Student: A tyrosine sits on a helix beside a run of strands in the medium/long-chain acyl-CoA thioesterase YigI from Rhodococcus. How does a nanobody fit against that site?

The target sequence is: MRRAQLVSTDGGIVEVRLSNRPELRQQHGFVHGGVISYLADNAVTFAGGIALGGDAVTAHCTVDFARPATGEYLIARAHAVSSTRNQAVCHCTVYSIDGDTERIVAVAQGTVVTARTS

The starting nanobody is: EVQLVESGGGLVQPGGSLRLSCAASSFTFSDYYMSWVRQAPGKGLEWIGRIDTGDTTAYNPSLKSLVTISRDNSKNTLYLQMNSLRAEDTATYYCARAAIIITEEEGMEVIYPTYWGQGTTVTVSS

In silico complex, binder last:
Amino acid sequence: MRRAQLVSTDGGIVEVRLSNRPELRQQHGFVHGGVISYLADNAVTFAGGIALGGDAVTAHCTVDFARPATGEYLIARAHAVSSTRNQAVCHCTVYSIDGDTERIVAVAQGTVVTARTS
Amino acid sequence: EVQLVESGGGLVQPGGSLRLSCAASSFTFSDYYMSWVRQAPGKGLEWIGRIDTGDTTAYNPSLKSLVTISRDNSKNTLYLQMNSLRAEDTATYYCARAAIIITEEEGMEVIYPTYWGQGTTVTVSS
């Protein structure tokens, strides 16, 4: 009741965690860039959907790759930085995790819009 | 209904330390990931970190040297220890329970805060 008033639909932090496994890797042992982009897109869409309060789709997502991804799993962390009634702009950072070590492997920005079109 | 009540905020001098508490009720605390998030005046939410059910923590890299998250499942309480506080750490600090959604994609989980407390305000000022 009182705490529900503080549920942030803007800037809520979403983590999307994906266990690394051989199927996700290219022949040199790094996680494919397409997988990293997929993870970032999911995180952005989720963060935007939470901010918009419903079903949402990504209208735009730009991913910049910083490092090869090699750890035990990947985490994409996203939040909405701004939102209107039907649009949210989100930031996302993707990390590779190896034990206690986190390394940034990509950053992303996206625009998420409500899915209600009919 | 889920209840999360933060406490321990207040005025502290730069360089000081503060421990925040979050009392949880109306759910099985030990089964859930818990998070701390803060919001400085006029700024967006900044994730501090989370603690899983096995006490493994993850932190915002920019805050990692300043904070420690712990939990006491016997007291249904989440803690945030903050050290070497700076004026930029002035914010409202929120405790949150995280939901975990397991997707159909093998090995993919979504973790996000779903229930938030009212917050406790920390002011770092001379």
């Amino acid at each position: 009741m009182r705490r529900a008033q503080l549920v942030s639909t803007d800037g809520g932090i979403v983590e999307v965690r994906l266990s690394n496994r051989p199927e996700l890797r290219q022949q040199h042992g790094f996680v494919h860039g397409g997988v990293i982009s997929y993870l970032a897109d999911n995180a952005v869409t989720f963060a935007g959907g939470i901010a918009l309060g419903g079903d949402a789709v990504t209208a735009h997502c730009t991913v910049d790759f910083a490092r090869p991804a090699t750890g035990e799993y990947l985490i994409a962390r996203a939040h909405a930085v701004s939102s209107t009634r039907n649009q949210a702009v989100c930031h996302c950072t993707v990390y590779s995790i190896d034990g206690d070590t986190e390394r940034i492997v990509a950053v992303a920005q996206g625009t998420v819009v409500t899915a209600r079109t009919s | 209904e889920v209840q999360l009540v933060e406490s321990g905020g207040g005025l502290v001098q730069p360089g000081g330390s503060l421990r925040l508490s979050c009392a949880a009720s109306s759910f099985t605390f030990s089964d859930y990931y818990m998070s701390w998030v803060r919001q400085a005046p006029g700024k967006g939410l900044e994730w501090i970190g989370r603690i899983d059910t096995g006490d493994t923590t993850a932190y915002n890299p920019s805050l990692k040297s300043l904070v420690t998250i712990s939990r006491d499942n016997s007291k249904n309480t989440l803690y945030l220890q903050m050290n070497s506080l700076r004026a930029e750490d002035t914010a409202t600090y929120y405790c949150a329970r995280a939901a975990i959604i397991i997707t159909e994609e093998e090995g993919m989980e979504v973790i996000y805060p779903t229930y938030w407390g009212q917050g406790t305000t920390v002011t770092v000022s001379s």

Tutor: That tyrosine is target Y38, with each chain numbered sequentially and no antibody scheme applied. The binder's CDR3 reaches it while pairing, backbone to backbone, with the target strand carrying E15, R17 and S19. Every structure and outcome here is a computed prediction, with no laboratory measurement behind it. Each round mutates the best design so far, which we call the reference.

Student: What do G54K and V110I do in round one?

Tutor: The modelled interaction is essentially unchanged, so the start remains the reference. Binder position 54, in CDR2, makes no lasting contact as glycine or lysine. In CDR3, isoleucine at 110 rests on target V16 and F46 just as valine does, and either suits that hydrophobic surface. Elsewhere, binder Y112 picks up target F46, while binder Y33 and E109 lose their hydrogen bond and salt bridge to target R17.

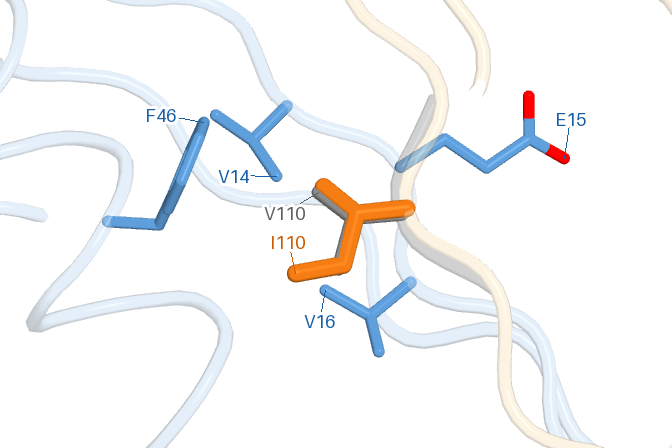
V110I is shown with the old side chain in gray, the new one in orange, and target V14, E15, V16 and F46 in blue. Each close-up shows one of several predicted models, with close polar atoms joined by dashes; the description keeps to bonds found in a majority of the models.

Student: How about T103L with P113N, both in CDR3?

Tutor: This variant is predicted to bind much more tightly and becomes the reference. Threonine at 103 has no steady partner, whereas leucine lies against target F46. Position 113 only grazes the target, at I13 as proline and at S8 and I13 as asparagine. Binder E106 also gains contact with target Y38, although backbone hydrogen bonds to target S19 and R21 disappear. Covering an aromatic ring with leucine plausibly helps, but the two mutations are not tested apart.

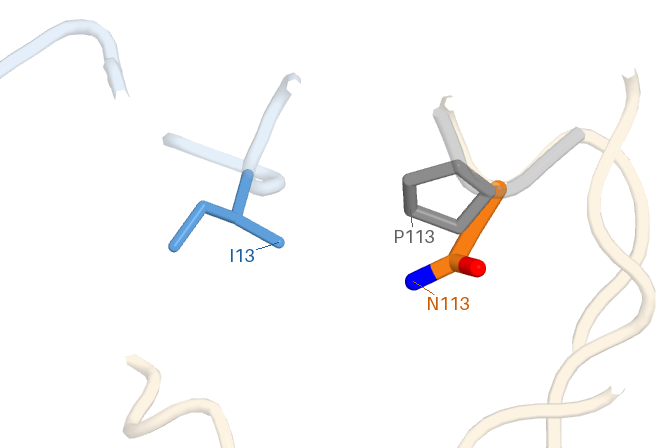
P113N is shown beside target I13.

Student: What happens with Y112W?

Tutor: The modelled interaction gets much weaker. In the reference, this CDR3 tyrosine nestles against target V14 and I50. With tryptophan, the binder cannot be placed reliably, so there are no new contacts to interpret. The double ring may be the wrong shape for that spot.

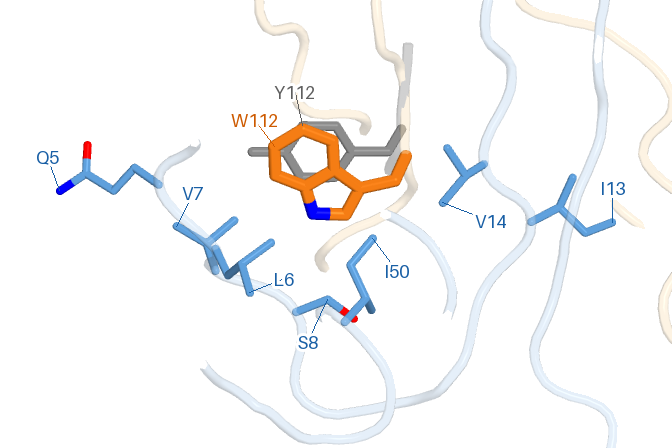
Y112W is shown among target residues including I13, V14 and I50.

Student: And Y33S, I101F and Y112F together?

Tutor: Predicted binding is far weaker, with no dependable pose. Serine shortens the CDR1 side chain that hydrogen-bonds to target R17. Phenylalanine adds bulk at CDR3 position 101, which only brushes target F46, and removes the hydroxyl at 112, beside target V14 and I50. Any of these could contribute.

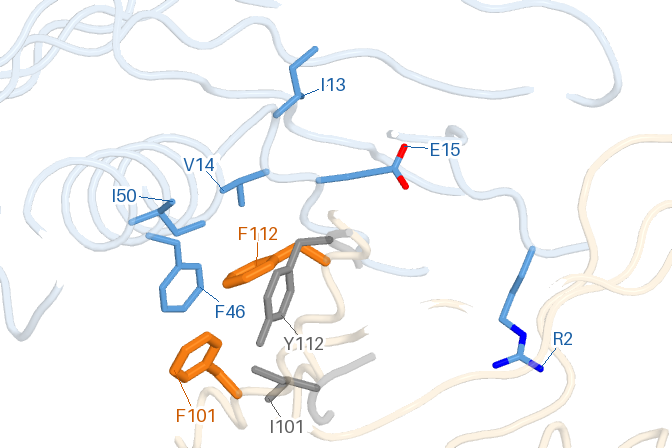
Y112F and I101F are shown with target residues including V14, F46 and I50.

Student: What does I101V do on its own?

Tutor: The modelled interaction gets stronger, and valine is carried forward in the new reference. Isoleucine makes a glancing contact with target F46, while valine, one carbon smaller, has no steady contact at all. The gain belongs to this mutation, but the contacts do not explain it.

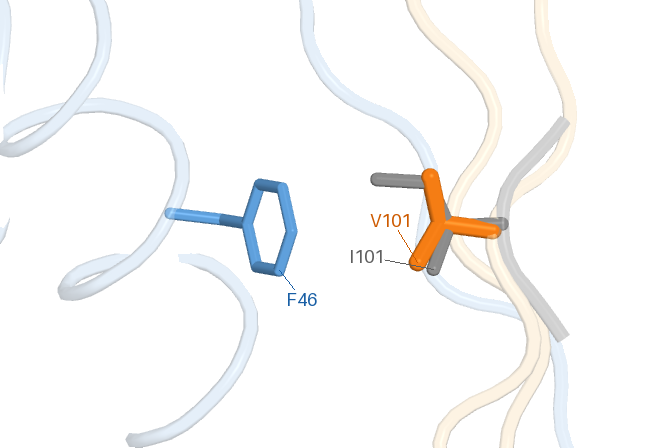
I101V is shown near target F46.

Student: How do E106Q, E109N and I111K fare?

Tutor: The variant is predicted to bind much more weakly, and its placement is uncertain. In the reference CDR3, E106 leans on target Y38, E109 has a salt bridge and backbone pairing with target R17, and I111 pairs with and rests against target E15. The mutations remove two negative charges and add a positive one, which may be unwelcome near R17. They might also unsettle the paired strand.

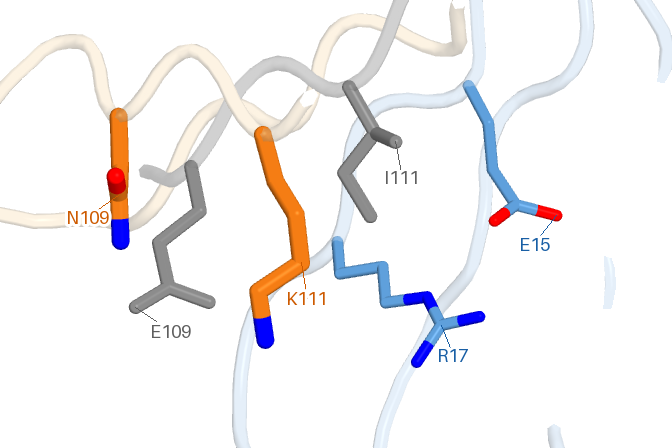
I111K and E109N are shown with target E15 and R17.

Student: What about M108Y?

Tutor: The modelled interaction weakens sharply. This CDR3 methionine fits between target strand residues V16 and L18 and helix residues Y38, L39 and N42. The tyrosine variant yields no trustworthy pose. A flexible, unbranched side chain probably follows this largely hydrophobic pocket better than a rigid ring can.

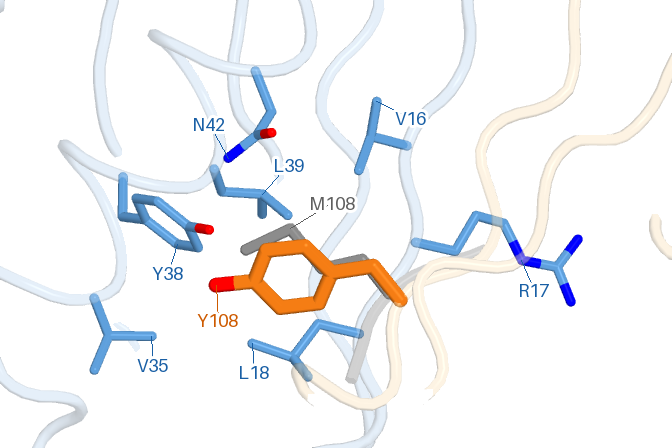
M108Y is shown with target residues including V16, L18, Y38, L39 and N42.

Student: What comes of A99N, N113P and T114A?

Tutor: This design is predicted to bind more tightly, and all three CDR3 mutations enter the reference. Asparagine at 113 has no steady contact by this stage, while the restored proline sits against target I13, as binder framework residue V37 now does too. Positions 99 and 114 make no lasting contact before or after. Better hydrophobic cover of I13 is a reasonable explanation, though the other two mutations may help by shaping the loop.

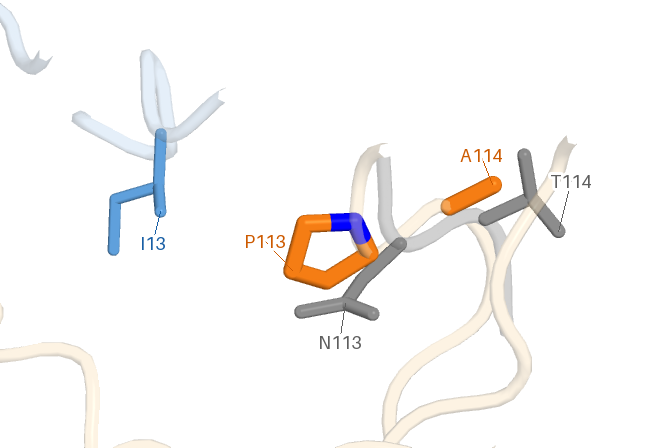
N113P and T114A are shown with target I13.

Student: And the round with E106D?

Tutor: The modelled interaction gets far weaker. Like glutamate in the reference, aspartate touches target Y38 and hydrogen-bonds to it. The losses are in the framework, where binder V37 leaves target I13 and binder W116 leaves target V7. Perhaps reaching Y38 with a shorter side chain strains the fit elsewhere. Keeping the charge is evidently not enough.

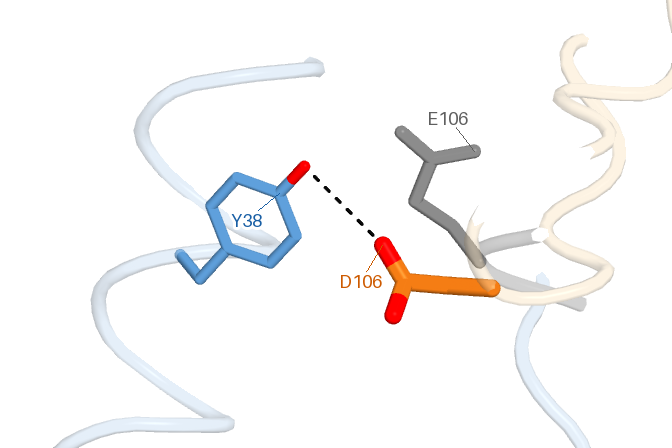
E106D is shown next to target Y38.

Student: What follows from R50N, M108H and I111Y?

Tutor: Predicted binding drops steeply, and no reliable pose emerges. Binder R50, in CDR2, forms a salt bridge with target E15 despite lying near the like charges of target R17 and R77. Asparagine would give up that attraction along with the repulsion. Histidine brings a polar ring to the methionine pocket, and tyrosine replaces a strand-favoring residue paired with E15. Their separate costs are unknown.

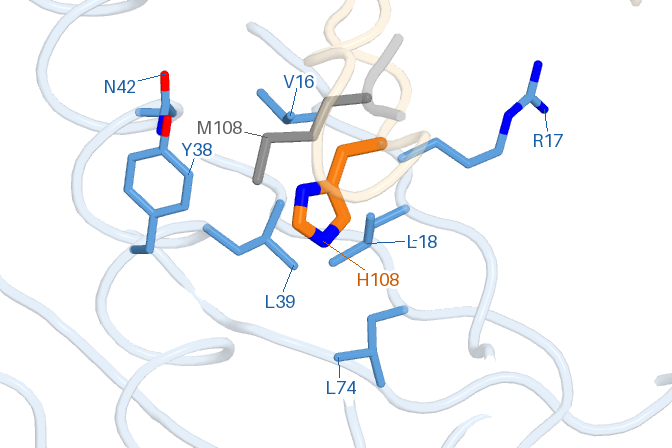
M108H, with the variant laid onto the earlier design's pose, is shown with target residues including V16, L18, Y38 and N42.

Student: How about E106F, V110I and P113I?

Tutor: This combination is expected to bind much more weakly, with no settled placement. Phenylalanine cannot supply glutamate's side-chain hydrogen bond to target Y38, and isoleucine at 113 removes the proline ring lying on target I13. V110I, facing target V16 and F46, is part of the neutral pair in round one, so the other two are likelier causes, though the background now differs.

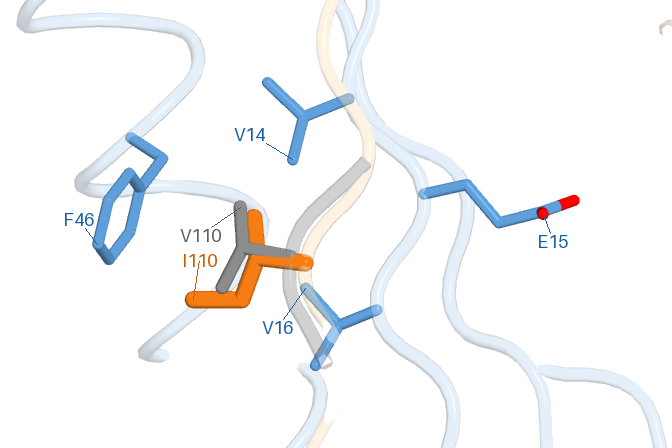
V110I is shown with target V14, E15, V16 and F46.

Student: What do Y33D and L103H do?

Tutor: They make the modelled interaction much weaker and leave the pose unresolved. Binder Y33 hydrogen-bonds to target R17, and aspartate may be too short to replace it despite its complementary charge. Binder L103 now only skims target N42, and histidine makes that position more polar. Neither mutation can be singled out.

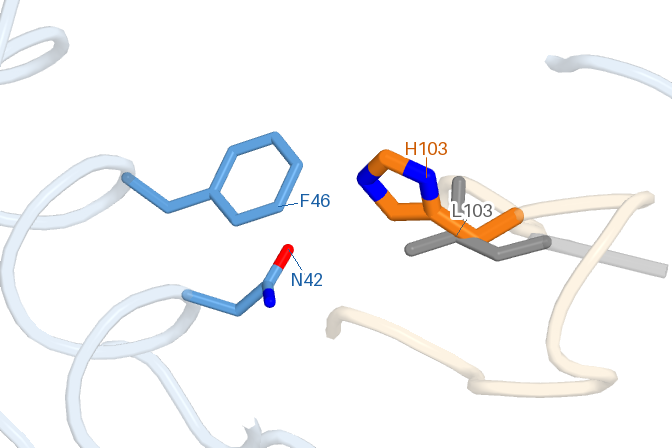
L103H is shown with target N42 and F46.

Student: And M108W?

Tutor: It is predicted to bind far more weakly. Tryptophan still meets target V16, L18, Y38, L39 and N42. The framework even gains a salt bridge from binder E1 to target R3 and a contact from binder L45 to target S8. The contacts alone do not explain the loss, but a bulky ring can touch the same neighbors while fitting them less comfortably.

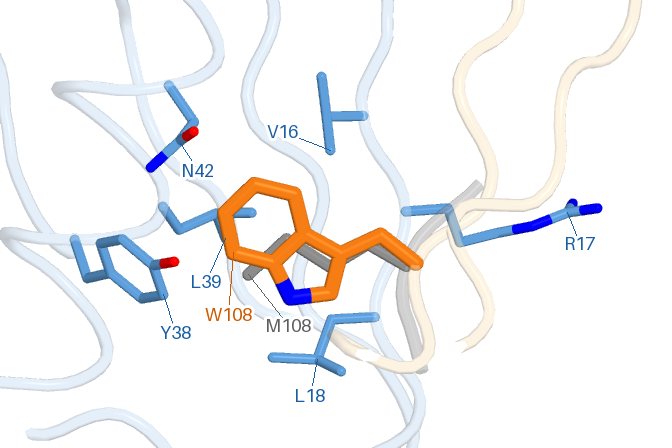
M108W is shown with target V16, R17, L18, Y38, L39 and N42.

Student: What is the result of Y33E, I111L and A114M?

Tutor: The modelled interaction is much weaker, and the binder's position is unclear. Glutamate replaces the tyrosine that bonds to target R17, and methionine enlarges a residue with no steady contact. Binder I111 pairs with target E15 through its backbone, which leucine could also do, though it favors strand geometry less. As with Y33D, an acid at 33 does not rescue the combination.

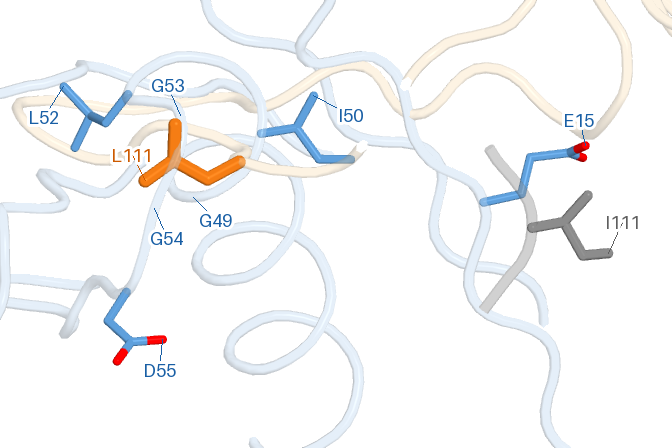
I111L, with the variant laid onto the earlier design's pose, is shown with target residues including E15, I50 and L52.

Student: How does Y112N fare?

Tutor: Predicted binding becomes far weaker. Asparagine still touches target V14 and I50, but the pose shifts. Target R17 loses its hydrogen bond from binder Y33 and its packing with binder E109. A small polar amide probably fills this hydrophobic patch poorly. Taken with Y112W, this suggests a need for something close to tyrosine in size and shape.

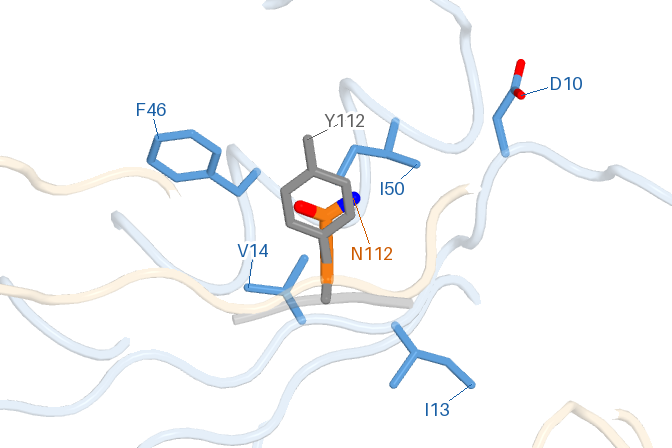
Y112N is shown with target D10, I13, V14, F46 and I50.

Student: What about M108L with I111T?

Tutor: The modelled interaction weakens greatly, so the reference stands. Leucine keeps methionine's neighbors except target L39, and threonine keeps the backbone bond to target E15. Binder Y33 also loses target R17, and binder V37 loses target I13. Leucine's shorter reach may matter, but so may the more polar residue at 111.

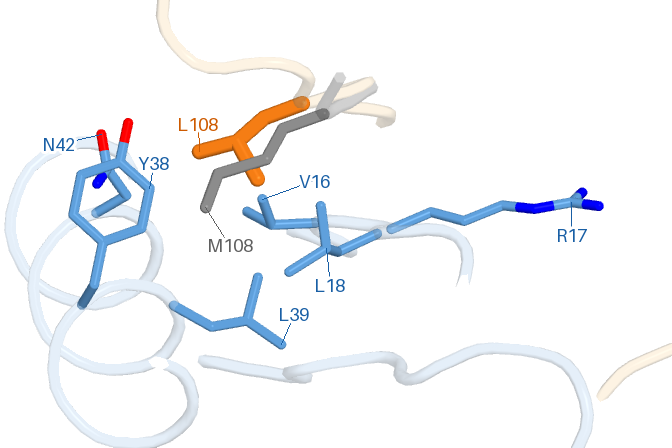
M108L is shown with target V16, R17, L18, Y38, L39 and N42.

Student: Which design comes out best overall?

Tutor: The reference from round eight, which is predicted to bind much more tightly than the start and has a confidently modelled interface. It carries A99N, I101V, T103L and T114A, with proline back at 113.

Its sequence is: EVQLVESGGGLVQPGGSLRLSCAASSFTFSDYYMSWVRQAPGKGLEWIGRIDTGDTTAYNPSLKSLVTISRDNSKNTLYLQMNSLRAEDTATYYCARANIVILEEEGMEVIYPAYWGQGTTVTVSS

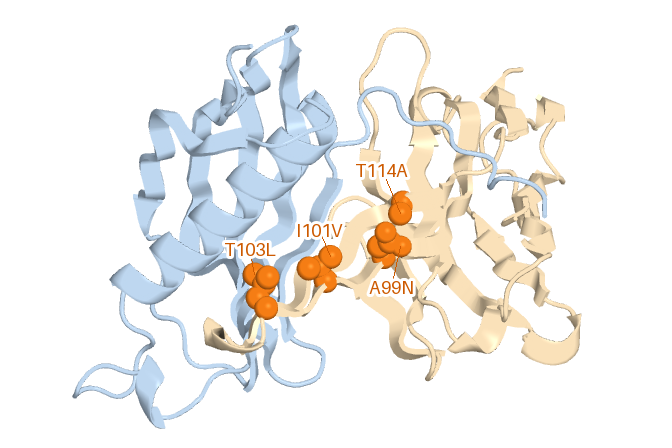
The whole final complex is shown with the target in pale blue, the binder in pale orange, and side chains that differ from the start as orange spheres.

Student: So what does this target want from a binder?

Tutor: The predictions favor a CDR3 that extends the target's sheet, with binder E109 and I111 pairing to target R17 and E15. Along that loop, single mutations give the clearest support for flexible M108 in the pocket between strand and helix, Y112 against target V14 and I50, and the full length of E106 at target Y38. Hydrophobic V110 covers target V16 and F46, while binder P113, V37 and W47 gather around target I13.

The predictions also favor keeping binder Y33 and E109 opposite target R17, and binder R50 opposite target E15, though that evidence comes from combined mutations. At the margins they prefer valine at 101 and possibly leucine at 103. They argue against rings at 108, a much larger or smaller residue at 112, a shortened acid at 106, and combinations that alter the charge or strand preference of the paired segment.